Nanobody substitutions at a site on bacterial adenylate kinase

A lone phenylalanine, set in a helix among aliphatic side chains and arginines, marks the site on bacterial adenylate kinase addressed by this nanobody. All structures and outcomes below are computed, and none has been tested by experiment.

Target sequence: MHKYIFMGPQGSGKSTQADLLKADFDLVHISVGEIFRWHVTNHTKTAARITRIIDAGQLVPDEVVEEIVASRLQLHDWNYGFILDGFPRNRPQAEFFLESYDIDAVVLLDVPEKIALERIMSRHRSDDTPEAVRGRLADYHSKTKPIIELFSHKELVYRVDAGKGVEEVQREVRERLGFPLNVGSNG

Starting nanobody sequence: QVQLQESGGGLVQPGGSLRLSCSASGSISSINVVGWYRQALGKQRELVANIARNGTIKYIDSVKGRFTISRDNAKNMVYLQMNSLKPEDTAVYFCNAKRYSIEDGYGEYDYWGQGTQVTVSS

A model of the two together, with the target as the first chain:
């Protein structure tokens, strides 16, 4: 049973790599972004609560995000491993997670800012401007990347060069985590 | 994409009034917080006032009762009416807009104007 966190900025390919890995192995890709989108799309009470908070000019409290992640993990079938994506994003969230859960590794998908920007801008997205993307990258580097220190003292962090092609990155991820390289077809 | 442009600064005597305007190049109706910050010479930038999408307003204590913030979403404008101005209000005033993205799991984005000078002196 394998419990992983994938970390990296937008444009690093976290979700792509997680999906490729779960396609060949008994892993569940738990994407916090997808959980939020599901709440919004389905007009849940959780989505209404979050919308009320941000419409009042408040950040979504860490406790709300932590509650959403904890609730999702309580549904998890522990006969399967998981890849957590999009959480933790800051130190309070990382400390909350580590108090309750063990993990086997953190995969840091390390990508140069130029390449991340090129990948994001090459997707035909109407709301992604260079300024908005640079803001999200800066937020990642100021709040998210520093939490790596909480994991690295236990030698749980694997840095992967995510500036390479999708297949090359997946090969490195599998090698670092001890998975077979060619179980099935991958792109 | 929101670009912000301030206007309405200038020189005024103590006890006078100024109205700052901030025009946005994009829609502000989806922006979660708009507001005004100021930075006096040699000091850090500080919040003056903000107004949330739901209409909730906050002021720092030193301006309460003297300043009024408002937003006009139809015109993409944010205003700061400054009455009973004091020398301590002298600063560069910046318009700010914050967007929180639920789709990206709670992303936070700031947009800033270039600033407009307010000088209160006799």
């Amino acid at each position: 049973m394998h419990k992983y966190i994938f970390m990296g900025p937008q444009g690093s390919g976290k979700s792509t790599q997680a999906d490729l890995l779960k396609a060949d192995f008994d892993l569940v890709h738990i994407s916090v972004g997808e959980i939020f989108r599901w709440h919004v799309t389905n007009h849940t009470k959780t989505a209404a609560r979050i919308t009320r908070i941000i419409d009042a000019g408040q950040l979504v409290p860490d406790e709300v995000v932590e509650e959403i992640v904890a609730s999702r993990l309580q549904l998890h079938d522990w006969n399967y491993g998981f890849i957590l994506d999009g959480f933790p994003r800051n130190r309070p969230q990382a400390e909350f997670f580590l108090e309750s859960y063990d993990i086997d590794a953190v995969v840091l998908l390390d990508v140069p800012e130029k390449i991340a920007l090129e990948r994001i801008m090459s997707r035909h997205r109407s709301d992604d401007t260079p300024e908005a993307v640079r803001g999200r990258l800066a937020d990642y580097h100021s709040k998210t990347k520093p939490i790596i220190e909480l994991f690295s003292h236990k030698e749980l962090v694997y840095r992967v060069d995510a500036g390479k092609g999708v297949e090359e990155v997946q090969r490195e991820v599998r090698e670092r985590l001890g998975f077979p390289l060619n179980v099935g077809s991958n792109g | 994409q929101v670009q912000l442009q301030e206007s309405g600064g200038g020189l005024v005597q103590p006890g006078g009034s100024l109205r700052l305007s901030c025009s946005a190049s994009g829609s502000i109706s989806s922006i979660n917080v708009v507001g005004w910050y100021r930075q006096a010479l040699g000091k850090q930038r500080e919040l003056v006032a903000n107004i949330a999408r739901n209409g909730t307003i906050k002021y720092i204590d030193s301006v309460k009762g003297r300043f009024t913030i408002s937003r006009d979403n139809a015109k993409n404008m944010v205003y700061l009416q400054m009455n009973s101005l004091k020398p301590e209000d002298t600063a560069v005033y910046f318009c700010n807009a914050k967007r929180y993205s639920i789709e990206d799991g709670y992303g936070e984005y700031d947009y800033w104007g270039q600033g407009t000078q307010v000088t209160v002196s006799s």

Numbering is sequential along each chain and follows no antibody scheme. Initially, the binder's CDR1 and CDR2 lie along target residues Ile54 to Gly57, while its CDR3 reaches Phe36, Arg89 and Arg136. Each candidate is compared with the reference, the best design so far. Substitutions are always in the binder, and their contact partners are target residues.

The first candidate combines I31F in CDR1 with G105D in CDR3. Ile31 has no steady contact, and Gly105 only grazes Phe36 and Arg89. Predicted binding surpasses that of the reference, and both substitutions are carried forward. Phe31 also lacks steady contact, but the Asp105 backbone hydrogen-bonds to Arg89. The binder's Asp104 gains a salt bridge with Arg125, and its Tyr106 reaches Val32 and the Gly86 backbone. Replacing glycine may steady the loop, although neither substitution is tested alone.

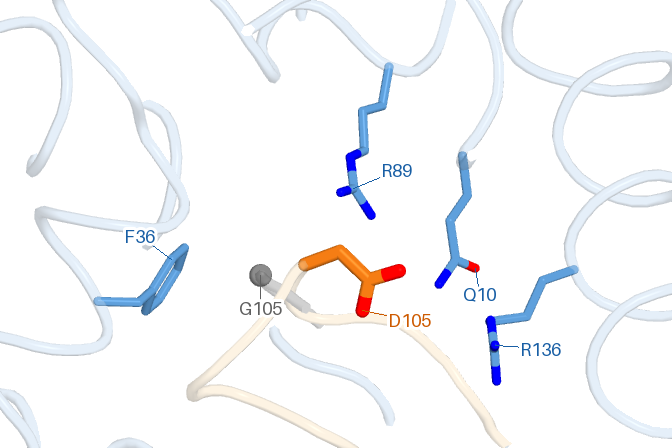
G105D with the old side chain in gray, the new one in orange, and target residues Gln10, Phe36, Arg89 and Arg136 in blue. The close-ups each come from a single predicted structure, whose polar contacts are dashed; a bond that most other predictions lack is treated as absent in the text.

The next candidate pairs V33I, at a CDR1 residue resting on Gly57, with D105L, at the residue whose backbone bonds to Arg89. The modelled interaction is weaker than that of the reference. Ile33 still meets Gly57, and Leu105 lies against Phe36 and Val65, but the binder's Tyr106 loses Val32, Phe36 and Gly86. Leucine may be competing with its neighbor for the same hydrophobic surface.

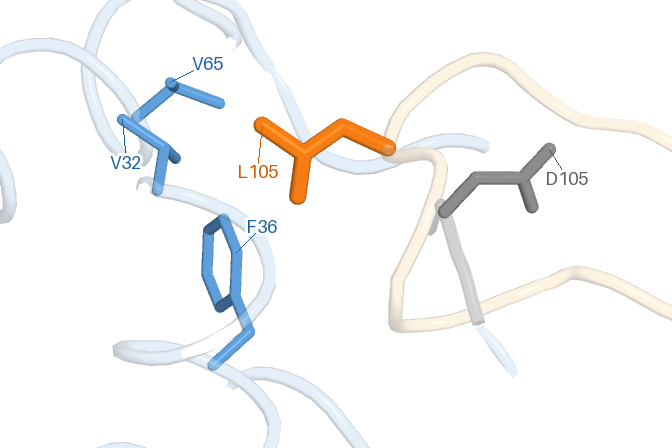
D105L near target residues Val32, Phe36 and Val65, with the old binder laid onto the new pose.

Y106G and Y111I replace two CDR3 tyrosines. Tyr106 contacts Val32, Phe36, Val65 and Arg89 and bonds to the Gly86 backbone, while Tyr111 lies on Asp127, Thr129 and Ala132 and bonds to the Asp127 backbone. The binder is predicted to hold the target far more loosely than the reference does. No reliable pose emerges, plausibly because both rings supply substantial packing, though their shares cannot be separated.

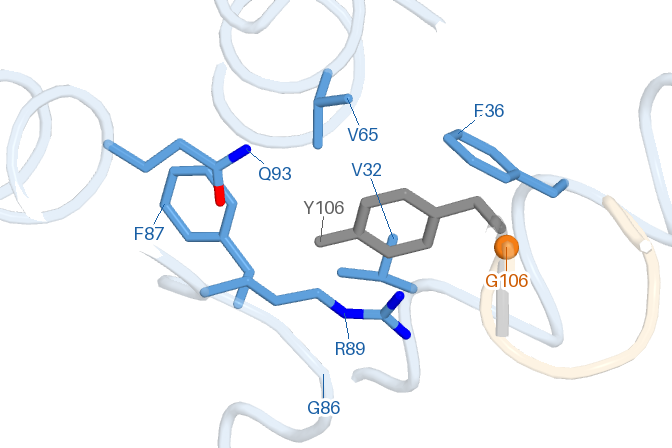
Y106G with target residues Val32, Phe36, Val65, Gly86 and Arg89.

A52H changes a small CDR2 residue that sits against Ala56. With it installed, the nanobody is expected to be a far inferior binder. The complex cannot be modelled with confidence, which suggests that an imidazole ring has no room where CDR2 approaches the target backbone.

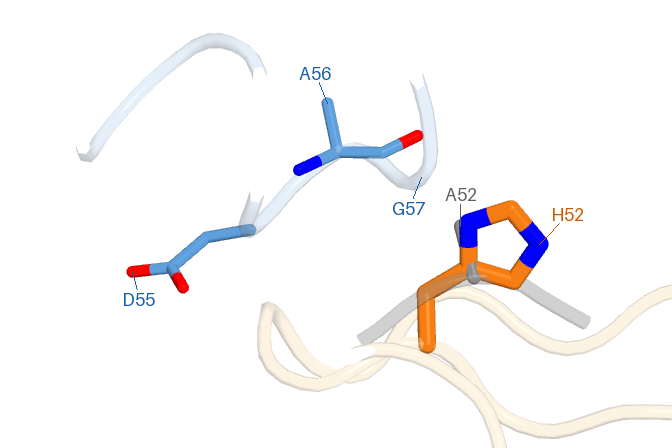
A52H with target residues Asp55, Ala56 and Gly57.

E103Q and E108S remove two CDR3 acids. Glu103 bonds through its backbone to Arg37, and Glu108 touches Leu59 while lying near the like-charged Asp139. Incorporating both leaves predicted affinity essentially unaltered, so the reference stays. Gln103 keeps the bond and adds packing on Arg37, and the Ser108 backbone bonds to Arg136. Either these charges matter little here, or gains and losses cancel.

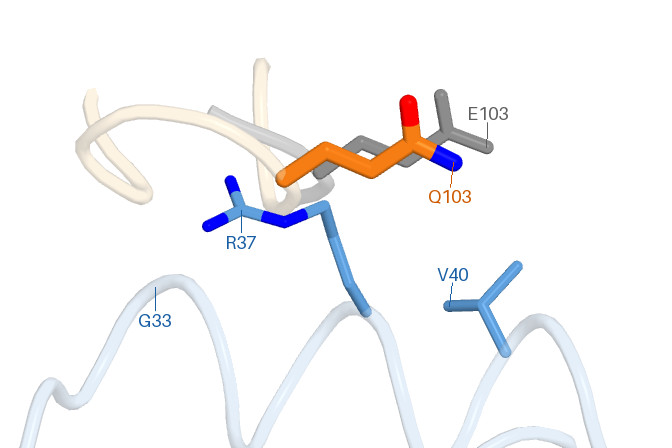
E103Q with target residues Gly33, Arg37 and Val40.

Y100S and Y109F come next, both in CDR3. Tyr100 spans Ile54, Gly57, Gln58 and Leu59 and bonds to the Gly57 backbone, while Tyr109 lies on Asp127 and Arg136. Judged against the reference, the pair confers diminished binding in the prediction. Ser100 retains only Ile54, and Phe109 only Arg136. The lost ring at position 100 is a likely cause, but the missing hydroxyl at 109 may contribute.

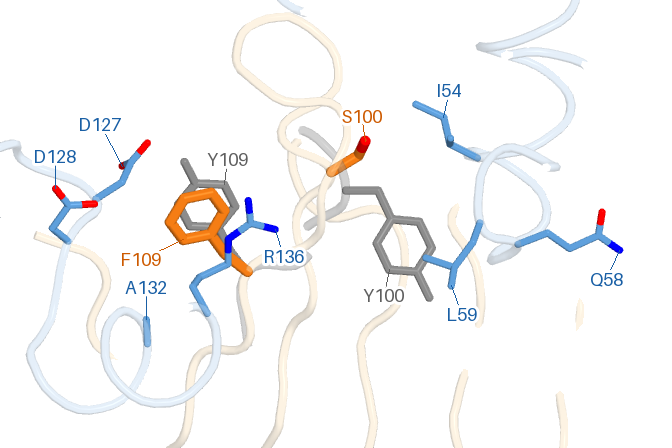
Y100S and Y109F with target residues Ile54, Gln58, Leu59, Asp127 and Arg136.

D110V alters a CDR3 residue that only brushes Ala132. Computed binding by this variant exceeds that of the reference, which it replaces. Val110 is just as peripheral. Elsewhere, the binder's Val2 forms a backbone hydrogen bond with Ser126 and its Asp104 a salt bridge with Arg37, while its Asp105 loses the bond to Arg89. The benefit appears indirect, perhaps from a shift in the loop or the removal of charge near the target's Asp127 and Asp128.

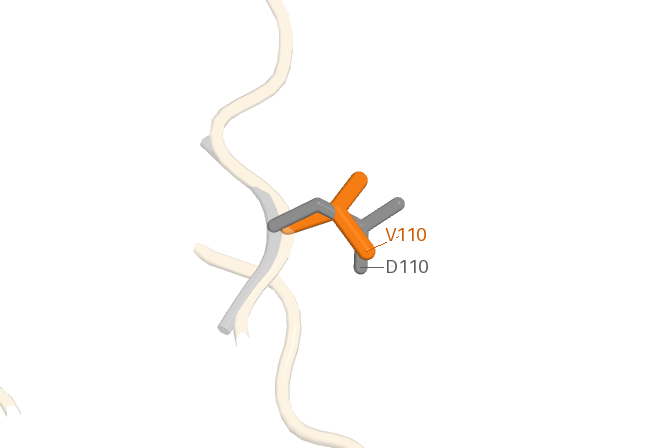
D110V, with no target residue close enough to be drawn.

Y100G removes the side chain that covers Ile54 and Gly57 to Leu59. Carrying it, the binder forms a far weaker predicted interaction than the reference. No dependable pose is found. This lone substitution shows that position 100 matters, probably through the ring's packing, although glycine may also loosen the loop.

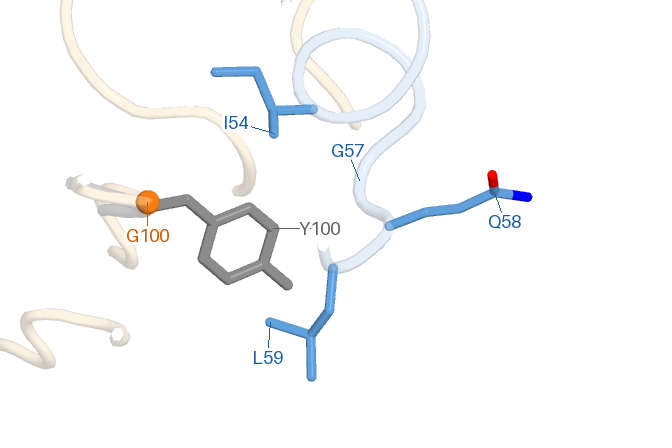
Y100G with target residues Ile54, Gly57, Gln58 and Leu59.

N32G is then combined with Y106L. Asn32 in CDR1 skims Ile54, Asp55 and Gly57, while Tyr106 contacts Val32, Phe36 and Arg89, with a backbone bond to the last. The modelled grip on the target is looser than that of the reference. Gly32 remains marginal, Leu106 keeps only Phe36, and the binder's Tyr100 loses Gly57 and Gln58. Leucine may fill the site less well than a ring, or glycine may unsettle the neighboring loop.

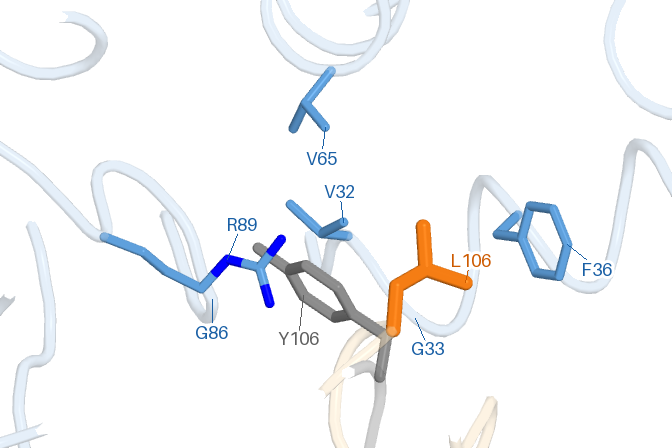
Y106L with target residues Val32, Phe36, Val65 and Arg89.

D104S removes a salt bridge with Arg37, and the accompanying Y106H replaces the ring lying on Val32, Phe36 and Arg89. With both installed, the nanobody is predicted to be a much poorer binder. Ser104 has no steady partner, and His106 meets Gln10 instead of the hydrophobic surface. Both changes plausibly cost binding, since serine cannot pair with arginine by charge and histidine is comparatively polar.

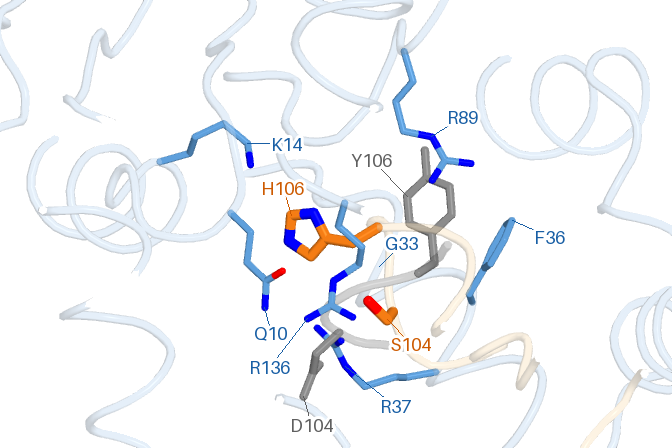
D104S and Y106H with target residues Gln10, Phe36, Arg37, Arg89 and Arg136.

D105N and Y106F change adjacent residues. The Asp105 backbone bonds to Arg136 in this reference, and Tyr106 contacts Val32, Phe36 and Arg89. Incorporating them is expected to boost affinity, and the candidate becomes the reference. Asn105 rests on Phe36, and Phe106 settles among Phe36, Ile50, Ile54 and Val60. The binder's Ser101 gains a hydrogen bond to Asp127 and its Glu103 a salt bridge with Arg125, while its Asp104 loses the bridge with Arg37. A ring without a hydroxyl probably suits this nonpolar cluster, but the credit belongs to the pair.

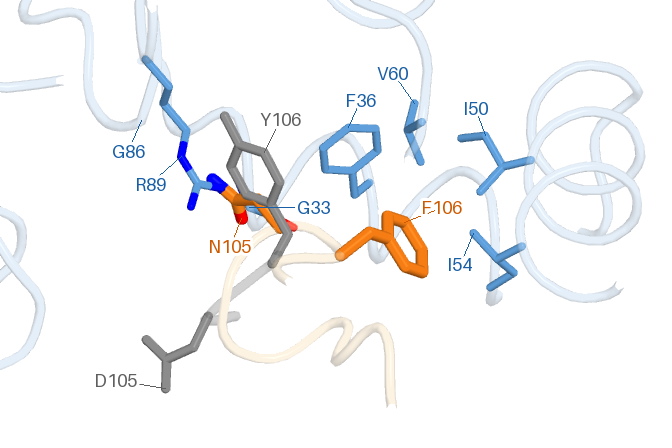
D105N and Y106F with target residues Phe36, Ile50, Ile54, Val60 and Arg89.

S101I and G107W enlarge two CDR3 residues. Ser101 hydrogen-bonds to Asp127, and Gly107 scarcely reaches Arg136. Relative to the reference, they confer greatly diminished predicted binding. Ile101 has no steady contact. Trp107 lies against Arg89, Arg136 and Tyr140, but the binder's Tyr100 loses Gly57 and Gln58, suggesting that the added bulk displaces the loop.

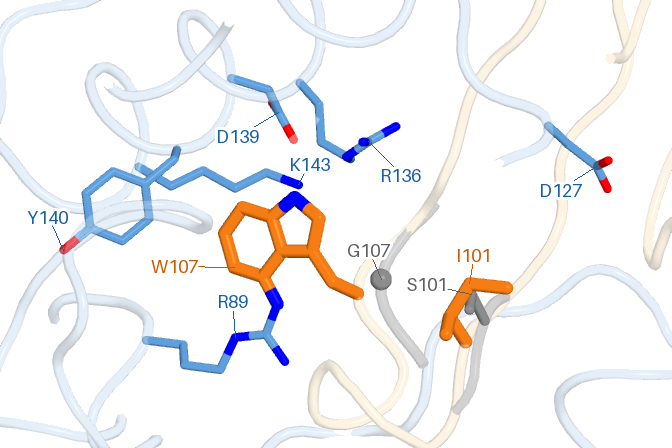
S101I and G107W with target residues Arg89, Asp127, Arg136 and Tyr140.

Y100T replaces the ring spanning Ile54 and Gly57 to Leu59, and N105Y replaces the residue resting on Phe36. Predicted binding trails that of the reference by a wide margin. Tyr105 makes extensive contact with Val32, Phe36, Val65, Gly86 and Arg89, but Thr100 keeps only Ile54. The binder's Val33 also loses Gly57, and its Ser101 loses Asp127. The new ring apparently cannot compensate for the old one and may itself disturb the loop.

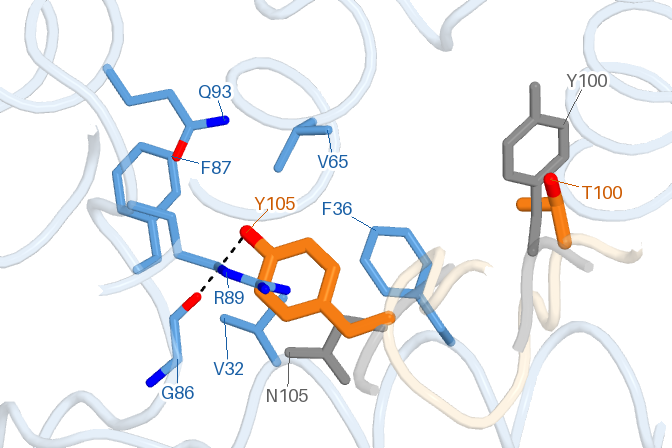
Y100T and N105Y with target residues Val32, Phe36, Val65, Gly86 and Arg89.

V110I adds a methylene group to the residue that brushes Ala132. The computed interaction matches that of the reference, which is retained. Ile110 is equally remote from the target, consistent with a position that tolerates either branched side chain.

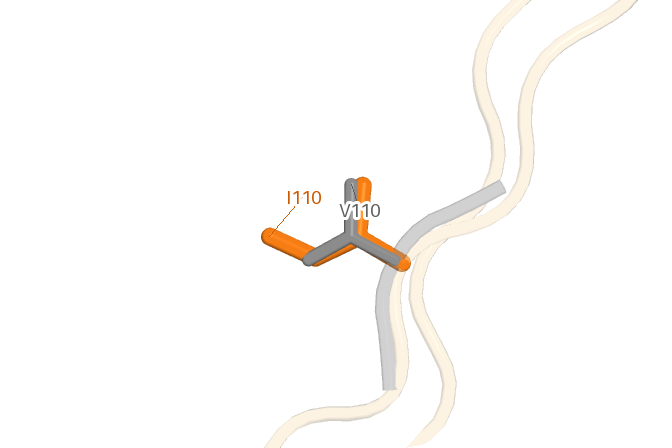
V110I, with no target residue near enough to be shown.

R53H in CDR2 and R99N in CDR3 replace arginines that form salt bridges with Asp55 and Asp127, respectively. The binder is then predicted to hold on far more loosely than the reference does. His53 keeps the packing and backbone bond with Asp55 but not the salt bridge. Asn99 has no steady contact, and the binder's Ser101 also loses Asp127. Lost charge pairing is the likely cause, though the two positions are not separated.

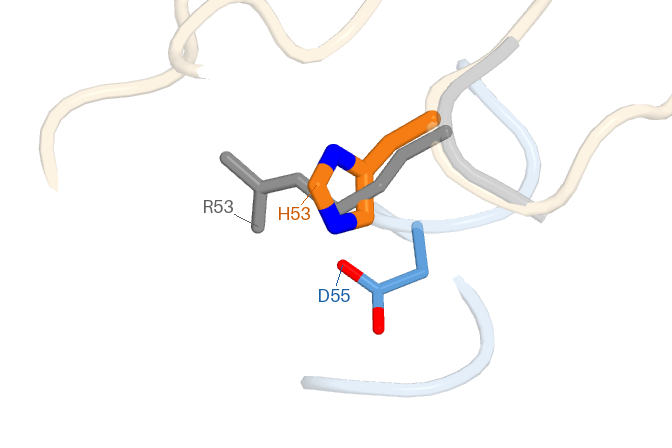
R53H with target residue Asp55.

Y100H and S101H place histidines at the residue covering Ile54 and Gly57 to Leu59 and at the one bonded to Asp127. The result is predicted to be an inferior binder. His101 preserves the hydrogen bond, but His100 touches only Ile54, and the binder's Glu103 loses its salt bridge with Arg125. A smaller, more polar ring seems unable to stand in for tyrosine.

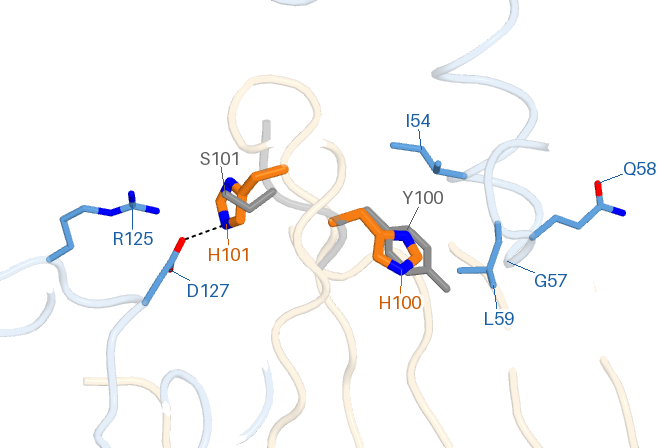
Y100H and S101H with target residues Ile54, Gly57, Gln58, Leu59 and Asp127.

The best design overall is the D105N and Y106F candidate, which differs from the start by I31F, G105N, Y106F and D110V. Its interface is modelled with confidence, and its predicted binding is far better than that of the starting nanobody.

Final sequence: QVQLQESGGGLVQPGGSLRLSCSASGSISSFNVVGWYRQALGKQRELVANIARNGTIKYIDSVKGRFTISRDNAKNMVYLQMNSLKPEDTAVYFCNAKRYSIEDNFGEYVYWGQGTQVTVSS

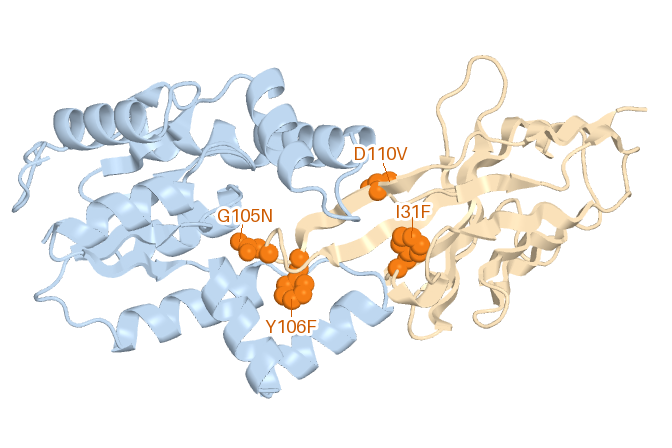
The final complex, with the target in pale blue, the binder in pale orange and side chains that differ from the start as orange spheres.

The predictions favor a binder with two aromatic anchors in CDR3: Tyr100 across the target's Ile54 and Gly57 to Leu59, and Phe106 among its Phe36, Ile50, Ile54 and Val60. Around these, they favor complementary polar groups. The binder's Arg53 pairs with Asp55, its Arg99 and Ser101 with Asp127, and its Asp104 with Arg89 and Arg136. Position 52 is best kept small, asparagine suits position 105 alongside Phe106, and position 110 does well with valine or isoleucine. Most of these preferences rest on paired substitutions and remain inferences. The predictions argue against shrinking either anchor, removing the salt bridges to Asp55 and Asp127, and adding bulk at 52, 105 or 107, even where a larger side chain makes new contacts of its own.